# Fitting a minibinder to a phosphoribosyltransferase domain

How can a small helical protein cover a surface where oily and aromatic side chains sit among polar and charged ones? Burying a greasy patch releases water, but burying a polar group without a partner costs energy. Here that problem is posed by a phosphoribosyltransferase domain-containing protein from the Parcubacteria group and a 74-residue minibinder. All structures and binding outcomes below come from computation, not from measurement.

Target sequence: MDKIDPKWSIYCYTWNELEEDILKLVPKIRACGIKFNAIYGVPCGGLMLATKLHYIFDWPIIFGGMDRRTLVVDDISDGMKGGVTLLPYRKRGIVTATIFYHQNSQVEPNIWLRKKEVDYIYFPWQNSPEPIRQILLSP

Starting binder: DTRLLRLLIDTATIVLKSIKKKPKKDRKSPRYNMKQLIKQFEDWLKAKKGKGLSAEEAALVAELDRIFADYKAN

Predicted starting complex, target first:
């Protein structure tokens, strides 16, 4: 991910959107009917979600020993990310939740909010590479 | 922007509280391994060093350093 194609459509996700989207995830998570007892956030974006959800649900945040009572969260499921990070959890029957889902992902999370319709989503917890901004704003 | 640092502090604090409720022999469980959180903090800090830290950012970095030191001592 060291290089951005200048032709890419990019969506700049905001901290305010995170606050709003966390609230939208809550009822979907409650509707699962599972009594979760831990949450794991896939690094690094998933940690942001896990922390916000911890304050709502009081589940401890863990980094290992995930099982079917663990909610696994990440910011996005798309081709490479879904196939590398979320697939093992889905195969084990562990509930996964994301903000974004791209239909080309190997894994549809159990819970997701928004379809990825751009080439790249830039989250506020990623390093803020000035070159990306300059490419987008080039005169 | 301090929001990432505040979230990292929150996460580390939550985990450290969970660790301190356990007998010492159980504190090494993989469930409490903050290596990935520490890596995220170090990556953030590396990206910022060429740009300088605001006073608020510097205070939050110091707090997070203290929390991770406490974690390593337990």

At the start, the binder's first helix lies along target Trp15, Met48, Thr51, Tyr55 and Ile61, while its second reaches target Pro43, Cys44 and Phe63. Mutations always refer to the binder. Each mutant is made from, and compared with, the best design so far, called the parent.

## 1. Binder Asp1 and Gln40

Q: Asp1 hydrogen-bonds to target Trp15, and Gln40 rests against target Cys44. What happens to predicted binding when the binder carries p.Asp1Ile and p.Gln40Leu?

A: It probably stays level, and the parent is kept. Ile1 makes no lasting contact, while Leu40 meets target Cys44, Met48 and Trp125 in a shifted pose. The added nonpolar contact may offset lost hydrogen bonds, though neither mutation is tested alone.

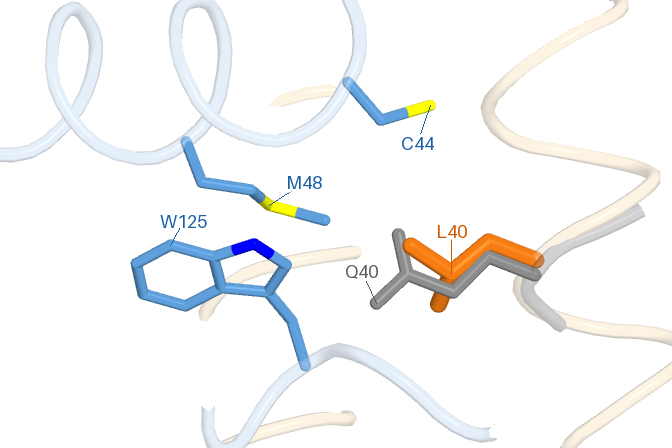
Binder p.Gln40Leu near target Cys44, Met48 and Trp125, with the old side chain gray, the new one orange and target residues blue. These views use one predicted model apiece and draw its polar contacts as dashes; the text counts only contacts that most of the models share.

## 2. Binder Arg31

Q: Arg31, in the second helix, touches target Ile62 and forms a backbone-to-backbone hydrogen bond with target Phe63. Should p.Arg31Pro be considered a downgrade from the parent?

A: Yes, a large predicted downgrade, with no reliable placement on the target. Proline lacks an amide hydrogen and restricts the backbone, so it may disrupt both that pairing and the helix.

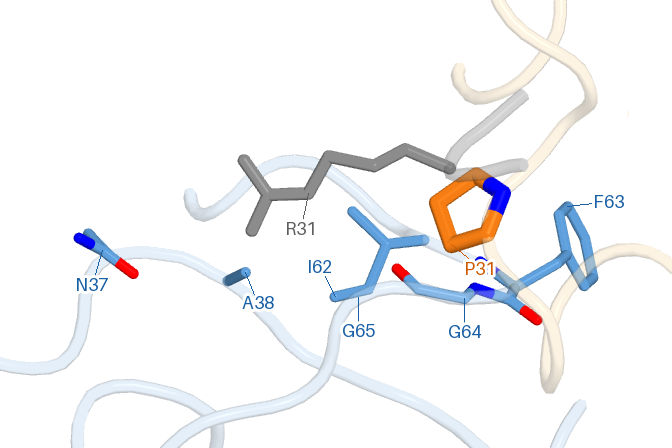
Binder p.Arg31Pro near target Ile62, Phe63 and Gly64.

## 3. Binder Met34

Q: Met34, in the second helix, only grazes target Phe63. Is complex formation favoured or disfavoured by p.Met34Glu?

A: Strongly disfavoured, the model predicts. Glu34 has no stable partner on the target, and the pose moves. So small a lost contact hardly explains the result; perhaps methionine supports the binder's own core, where a charge would be costly.

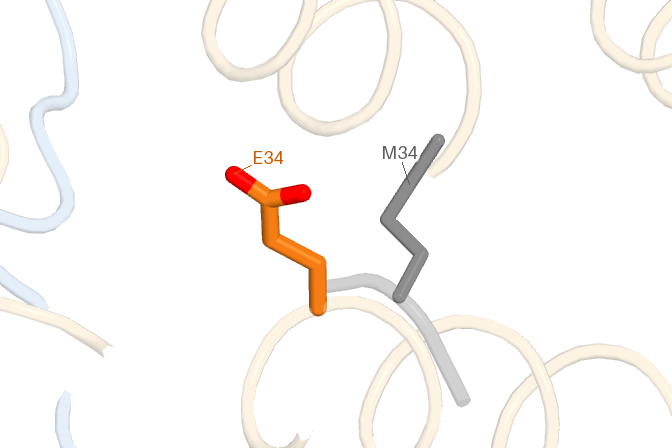
Binder p.Met34Glu, with no target residue close enough to draw.

## 4. Binder Asp1

Q: Asp1, ahead of the first helix, hydrogen-bonds to target Trp15. What is the binding consequence of p.Asp1Ser?

A: Reduced binding is predicted. Ser1 only brushes Trp15, so its shorter, neutral side chain seems a poor substitute in that hydrogen bond.

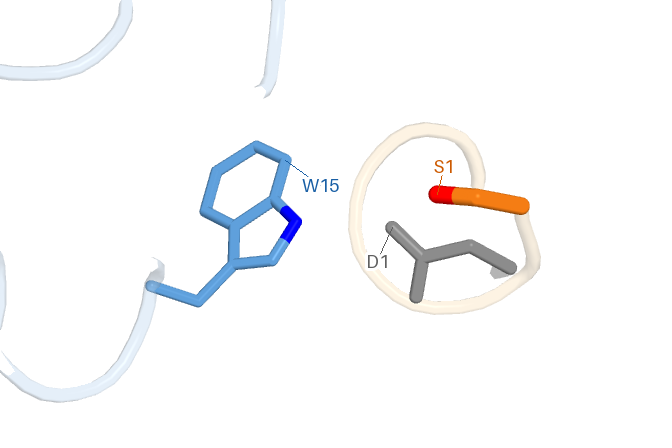
Binder p.Asp1Ser beside target Trp15.

## 5. Binder Asp1

Q: Should I expect p.Asp1Glu, which lengthens the side chain bonded to target Trp15 but keeps its charge, to boost binding?

A: No, expect a decline. Glu1 holds no steady contact with the target. Since serine also falls short, aspartate's particular reach and geometry may matter in this parent more than charge alone.

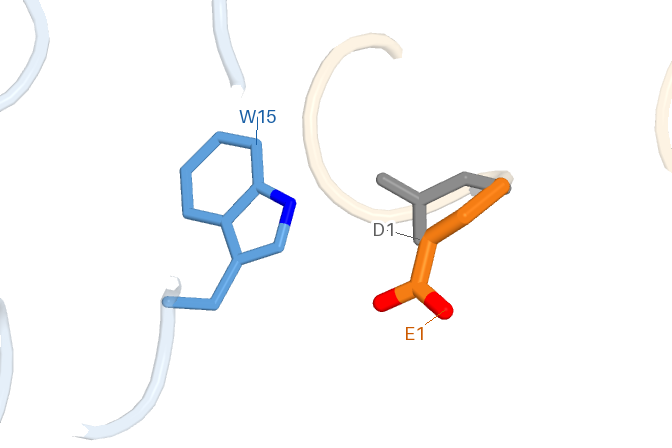
Binder p.Asp1Glu beside target Trp15.

## 6. Binder Leu7

Q: Leu7, in the first helix, nestles among target Trp15, Met48, Thr51 and Lys52. Would p.Leu7Glu hurt the binder's grip?

A: Yes, it is predicted to weaken binding. In a shifted pose, Glu7 keeps Trp15 and forms a salt bridge with Lys52, but leaves Met48 and Thr51 and approaches the like charge of target Glu19. The salt bridge apparently cannot repay the lost packing and the repulsion.

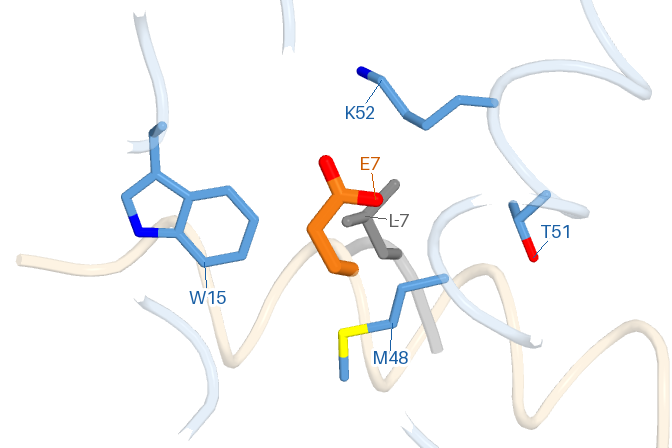
Binder p.Leu7Glu among target Trp15, Met48, Thr51 and Lys52.

## 7. Binder Leu4

Q: Leu4, in the first helix, lies against target Trp15 and Met48. What happens to binding with p.Leu4Ala?

A: It probably deteriorates. Ala4 reaches only Trp15, the pose shifts, and binder Asp10 and Arg31 lose hydrogen bonds to the target. A methyl group seems too small to steady this end of the helix.

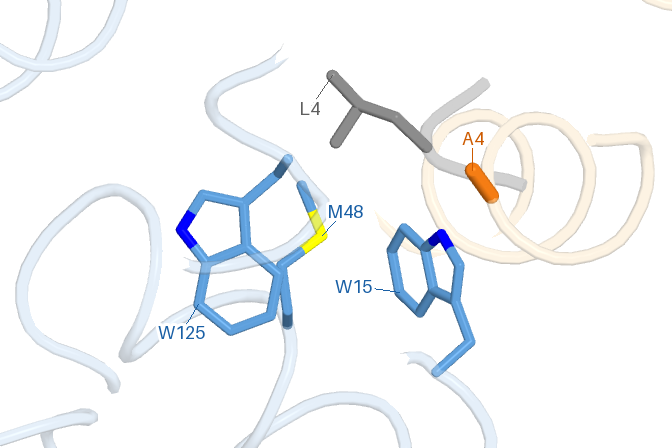
Binder p.Leu4Ala near target Trp15, Met48 and Trp125.

## 8. Binder Leu37

Q: Leu37, in the second helix, makes only glancing contact with target Leu47 and Phe63. Is p.Leu37Asn a downgrade?

A: Yes, a severe one in the prediction, which finds no convincing bound arrangement. The faint contacts do not account for this. Leucine may help hold the helices together beside the target's oily patch, a job unsuited to a polar amide.

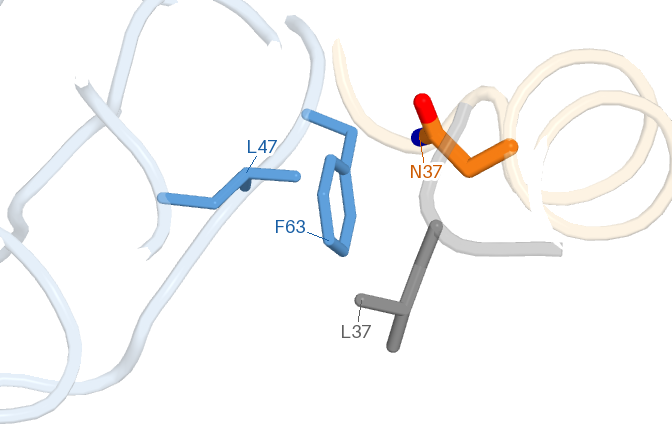
Binder p.Leu37Asn near target Leu47 and Phe63.

## 9. Binder Asp1, Leu7, Gln36 and Leu37

Q: Asp1 bonds to target Trp15, Leu7 sits among Trp15, Met48, Thr51 and Lys52, Gln36 touches Pro43, and Leu37 skims Leu47 and Phe63. Do p.Asp1Tyr, p.Leu7Ser, p.Gln36Asn and p.Leu37Ala together favour or disfavour the complex?

A: They are predicted to disfavour it heavily, leaving its geometry uncertain. Shrinking two leucines plausibly removes essential nonpolar bulk, but no single mutation can be blamed.

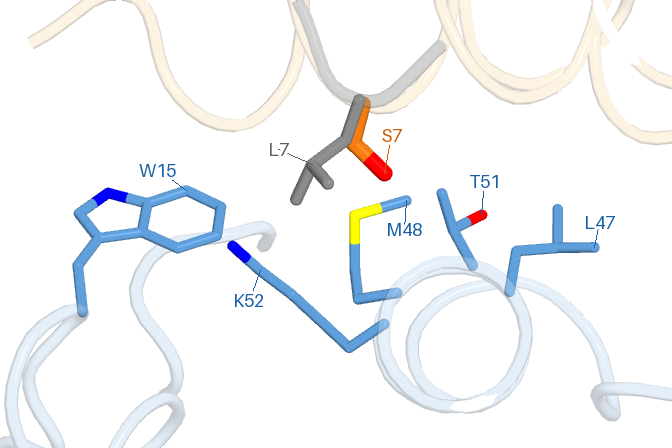
Binder p.Leu7Ser near target Trp15, Met48, Thr51 and Lys52.

## 10. Binder Ser18 and Pro30

Q: Ser18, in the first helix, grazes target Pro60; Pro30, in the second, grazes target Phe63 and Gly64. What is the binding consequence of p.Ser18Asn with p.Pro30Tyr?

A: Enhanced binding is predicted, and this mutant becomes the parent. Asn18 settles against Phe63, while Tyr30 finds no consistent contact. Binder Arg3 gains a hydrogen bond to target Asn16 and binder Thr11 reaches target Leu47, although binder Asp1 and Asp10 lose their hydrogen bonds. Better seating around Phe63 may help, but the two mutations share the credit.

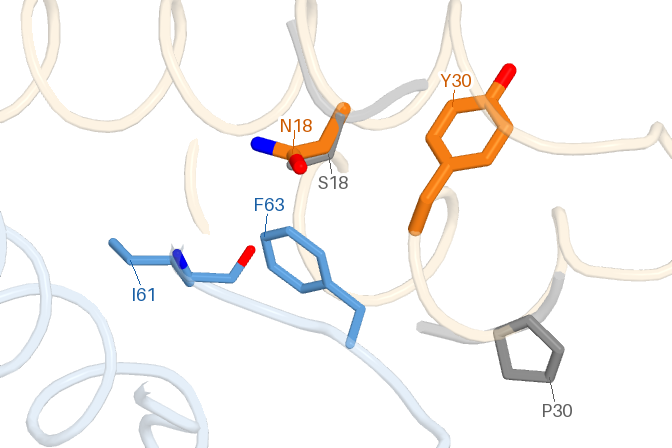
Binder p.Ser18Asn and p.Pro30Tyr near target Ile61 and Phe63.

## 11. Binder Gln36

Q: Gln36, in the second helix, now touches target Pro43 and Cys44. Should I expect p.Gln36Phe to boost binding?

A: Yes, a boost is likely, and the mutation is carried forward. Phe36 covers target Cys44 and Met48, whose sulfur-containing side chains probably suit an aromatic ring better than an amide. Elsewhere, binder Arg3 gains a salt bridge with target Glu19.

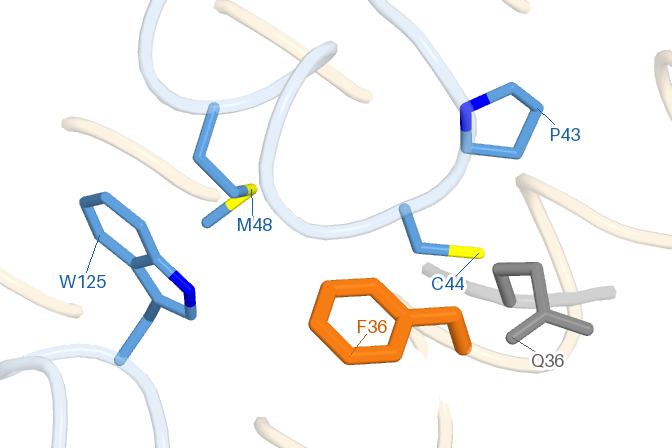
Binder p.Gln36Phe near target Pro43, Cys44, Met48 and Trp125.

## 12. Binder Arg3, Thr11, Val15 and Leu37

Q: Arg3 engages target Trp15, Asn16 and Glu19; Thr11 touches Leu47 and hydrogen-bonds to Thr51; Val15 meets Phe63; Leu37 meets Met48. Would p.Arg3Gln, p.Thr11Gly, p.Val15Phe and p.Leu37Lys hurt the grip?

A: Yes, predicted binding weakens drastically, and no dependable pose emerges. The set removes Arg3's charge and Thr11's hydroxyl, adds bulk near Phe63 and puts a charge beside Met48. Any of these could contribute.

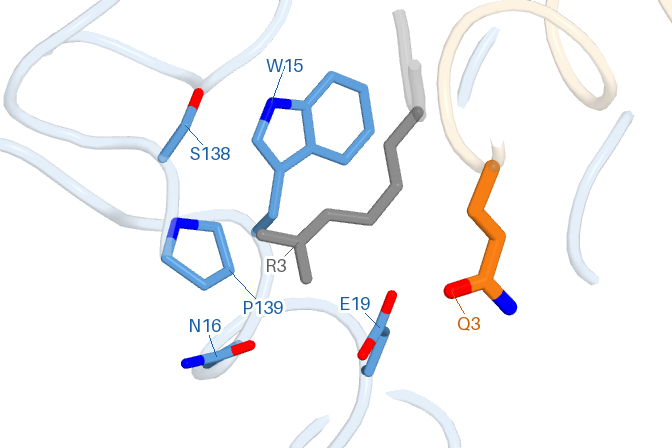
Binder p.Arg3Gln near target Trp15, Asn16 and Glu19.

## 13. Binder Pro23, Asn33, Ala47 and Asn74

Q: Asn33, in the second helix, touches target Leu47. Ala47 in that helix and the loop residues Pro23 and Asn74 have no regular target contact. What happens with p.Pro23Ser, p.Asn33Leu, p.Ala47Arg and p.Asn74Gln?

A: Binding probably improves, and all four pass into the new parent. Leu33 spans target Pro43, Leu47 and Phe63, while Arg47 hydrogen-bonds to target Asn127. Ser23 and Gln74 remain unengaged. Filling a nonpolar patch and adding a polar link are plausible causes, though neither is isolated.

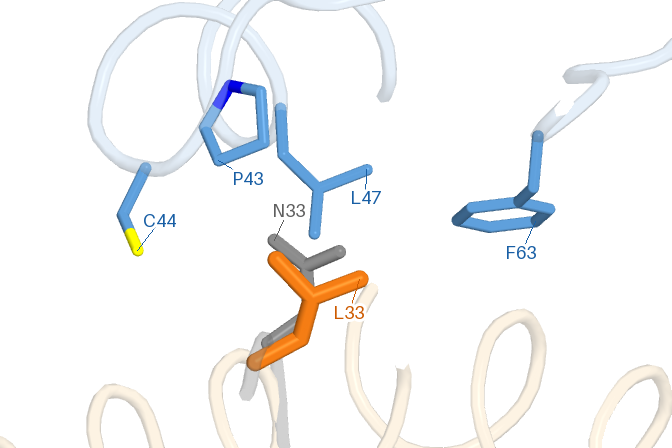
Binder p.Asn33Leu near target Pro43, Cys44, Leu47 and Phe63.

## 14. Binder Tyr30, Leu33, Arg47 and Gln74

Q: Tyr30 now touches target Phe63, Leu33 spans Pro43, Leu47 and Phe63, Arg47 bonds to Asn127, and Gln74 is free. Is the mutant with p.Tyr30Pro, p.Leu33His, p.Arg47Ala and p.Gln74Asn a downgrade?

A: Yes, a predicted downgrade. Pro30 still meets Phe63, and His33 keeps leucine's partners while adding target Tyr40 and a hydrogen bond to the backbone of target Gly41. However, Ala47 scarcely reaches Asn127, and binder Arg3 loses its salt bridge. Those losses, or histidine's polarity in an oily spot, may outweigh the additions.

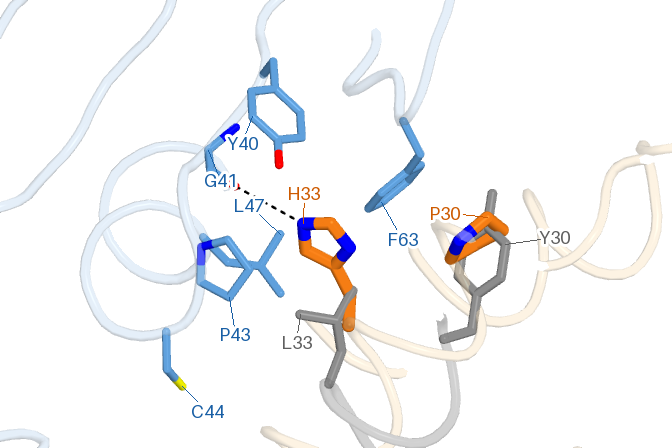
Binder p.Leu33His and p.Tyr30Pro near target Tyr40, Gly41, Pro43, Leu47 and Phe63.

## 15. Binder Val15

Q: Val15, in the first helix, leans on target Phe63. Is complex formation favoured or disfavoured by p.Val15Gly?

A: Neither; it is predicted to be about the same, so the parent stays. Gly15 only skims the target, but binder Leu16 now meets target Leu47 and Phe63. That neighbour may compensate for the missing side chain.

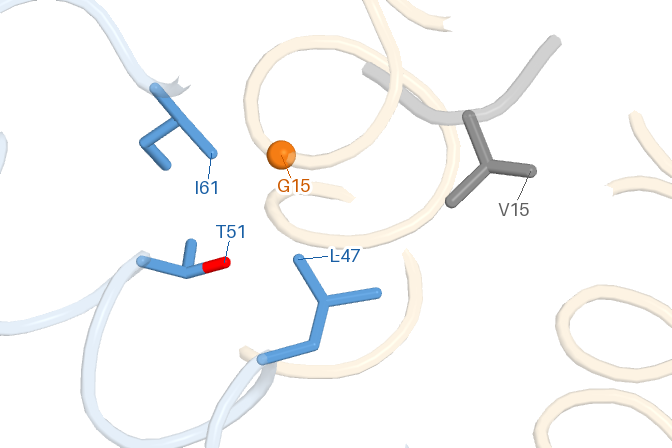
Binder p.Val15Gly near target Leu47, Thr51 and Ile61.

## 16. Binder Asp1, Arg3, Leu4 and Tyr30

Q: Asp1 grazes target Trp15, Arg3 engages Trp15, Asn16 and Glu19, Leu4 touches Trp15 and Trp125, and Tyr30 meets Phe63. What is the consequence of p.Asp1Glu, p.Arg3Glu, p.Leu4Trp and p.Tyr30Leu?

A: Greatly reduced binding is predicted. Glu1 is unengaged, Glu3 loses the hydrogen bond and salt bridge, and Trp4 retains only Trp15, while Leu30 keeps Phe63. Binder Phe36 and Leu37 also leave target Met48. Charge reversal near Glu19 is a reasonable suspect, though not tested alone.

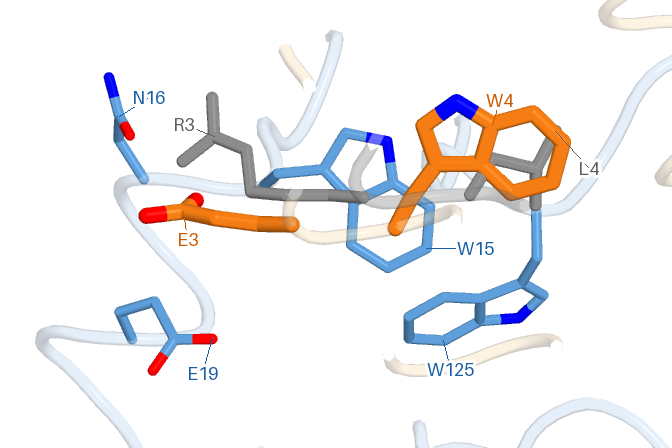
Binder p.Arg3Glu and p.Leu4Trp near target Trp15, Asn16, Glu19 and Trp125.

## 17. Binder Arg3, Leu4, Asp10 and Leu37

Q: Arg3 engages target Trp15, Asn16 and Glu19, Leu4 touches Trp15 and Trp125, Asp10 rests on Tyr55, and Leu37 meets Met48. Should I expect p.Arg3Ile, p.Leu4Ala, p.Asp10Asn and p.Leu37Met to boost binding?

A: No, expect a steep decline. Ile3 touches arginine's partners but cannot bond with them, Ala4 loses Trp125, and Met37 hardly reaches Met48; Asn10 keeps Tyr55. The losses probably add up, and p.Leu4Ala was already unfavourable alone in the starting binder.

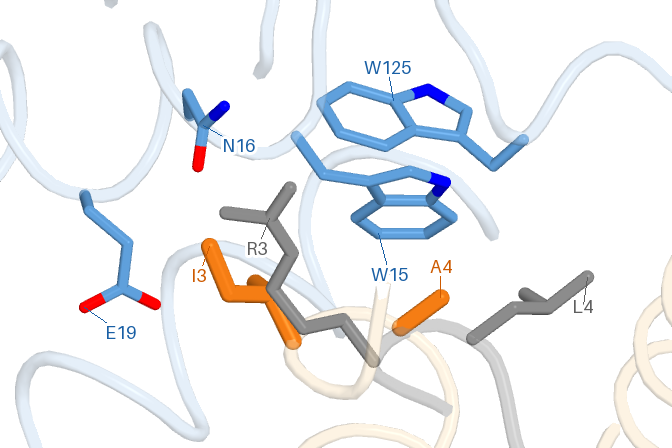
Binder p.Arg3Ile and p.Leu4Ala near target Trp15, Asn16, Glu19 and Trp125.

## 18. Binder Asp10, Thr11, Asn18 and Leu37

Q: Asp10 rests on target Tyr55, Thr11 touches Leu47 and Met48 and bonds to Thr51, Asn18 meets Phe63, and Leu37 meets Met48. Would p.Asp10Asn, p.Thr11His, p.Asn18Arg and p.Leu37Asn hurt the grip?

A: Yes, the model predicts far weaker binding and cannot place the binder with confidence. Histidine may crowd threonine's snug site, but p.Leu37Asn, highly damaging alone in the starting binder, could be enough.

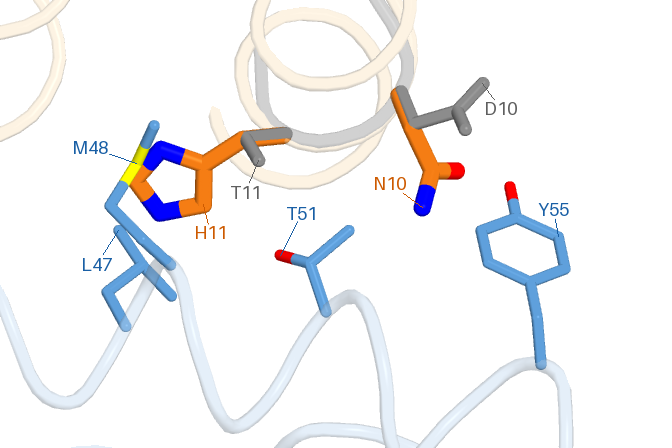
Binder p.Thr11His and p.Asp10Asn near target Leu47, Met48, Thr51 and Tyr55.

## The resulting design

Mutant 13 is the best overall, with a confidently modelled interface and much better predicted binding than the start. It carries p.Ser18Asn, p.Pro23Ser, p.Pro30Tyr, p.Asn33Leu, p.Gln36Phe, p.Ala47Arg and p.Asn74Gln.

Final binder: DTRLLRLLIDTATIVLKNIKKKSKKDRKSYRYLMKFLIKQFEDWLKRKKGKGLSAEEAALVAELDRIFADYKAQ

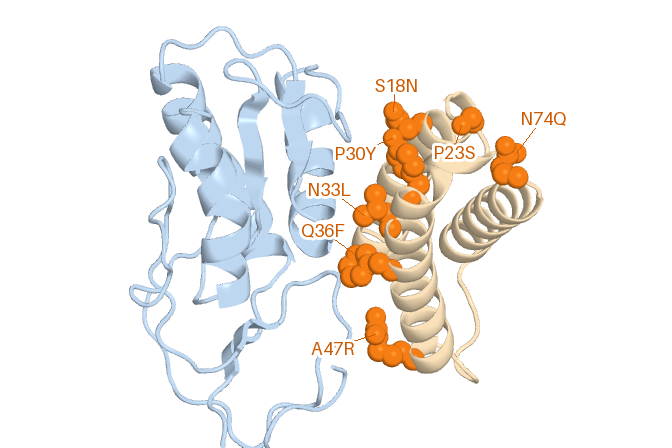
The whole final complex, with the target pale blue, the binder pale orange and side chains that differ from the start as orange spheres.

## What this target wants

The predictions favour a nonpolar centre. Binder Leu4 and Leu7 cover target Trp15, with Leu7 also reaching Met48. Leu33, Phe36 and Leu37 cover the patch formed by target Pro43, Cys44, Leu47, Met48 and Phe63; phenylalanine at 36 is the one gain traced to a single mutation. Binder Ile14, Asn18 and Tyr30 also surround Phe63, while Val15 appears dispensable.

They also favour polar groups with matched partners: a small hydroxyl-bearing residue at binder position 11 for target Thr51, arginine at 3 for target Asn16 and Glu19, and arginine at 47 for target Asn127. The evidence for these comes from contacts and combined mutations, so it is less direct.

The predictions argue against acidic residues at binder positions 7 and 34, and probably 3, as well as alanine at 4, proline at 31 and asparagine at 37. Met34 and Leu37 are worth keeping even where they seem to touch the target very little.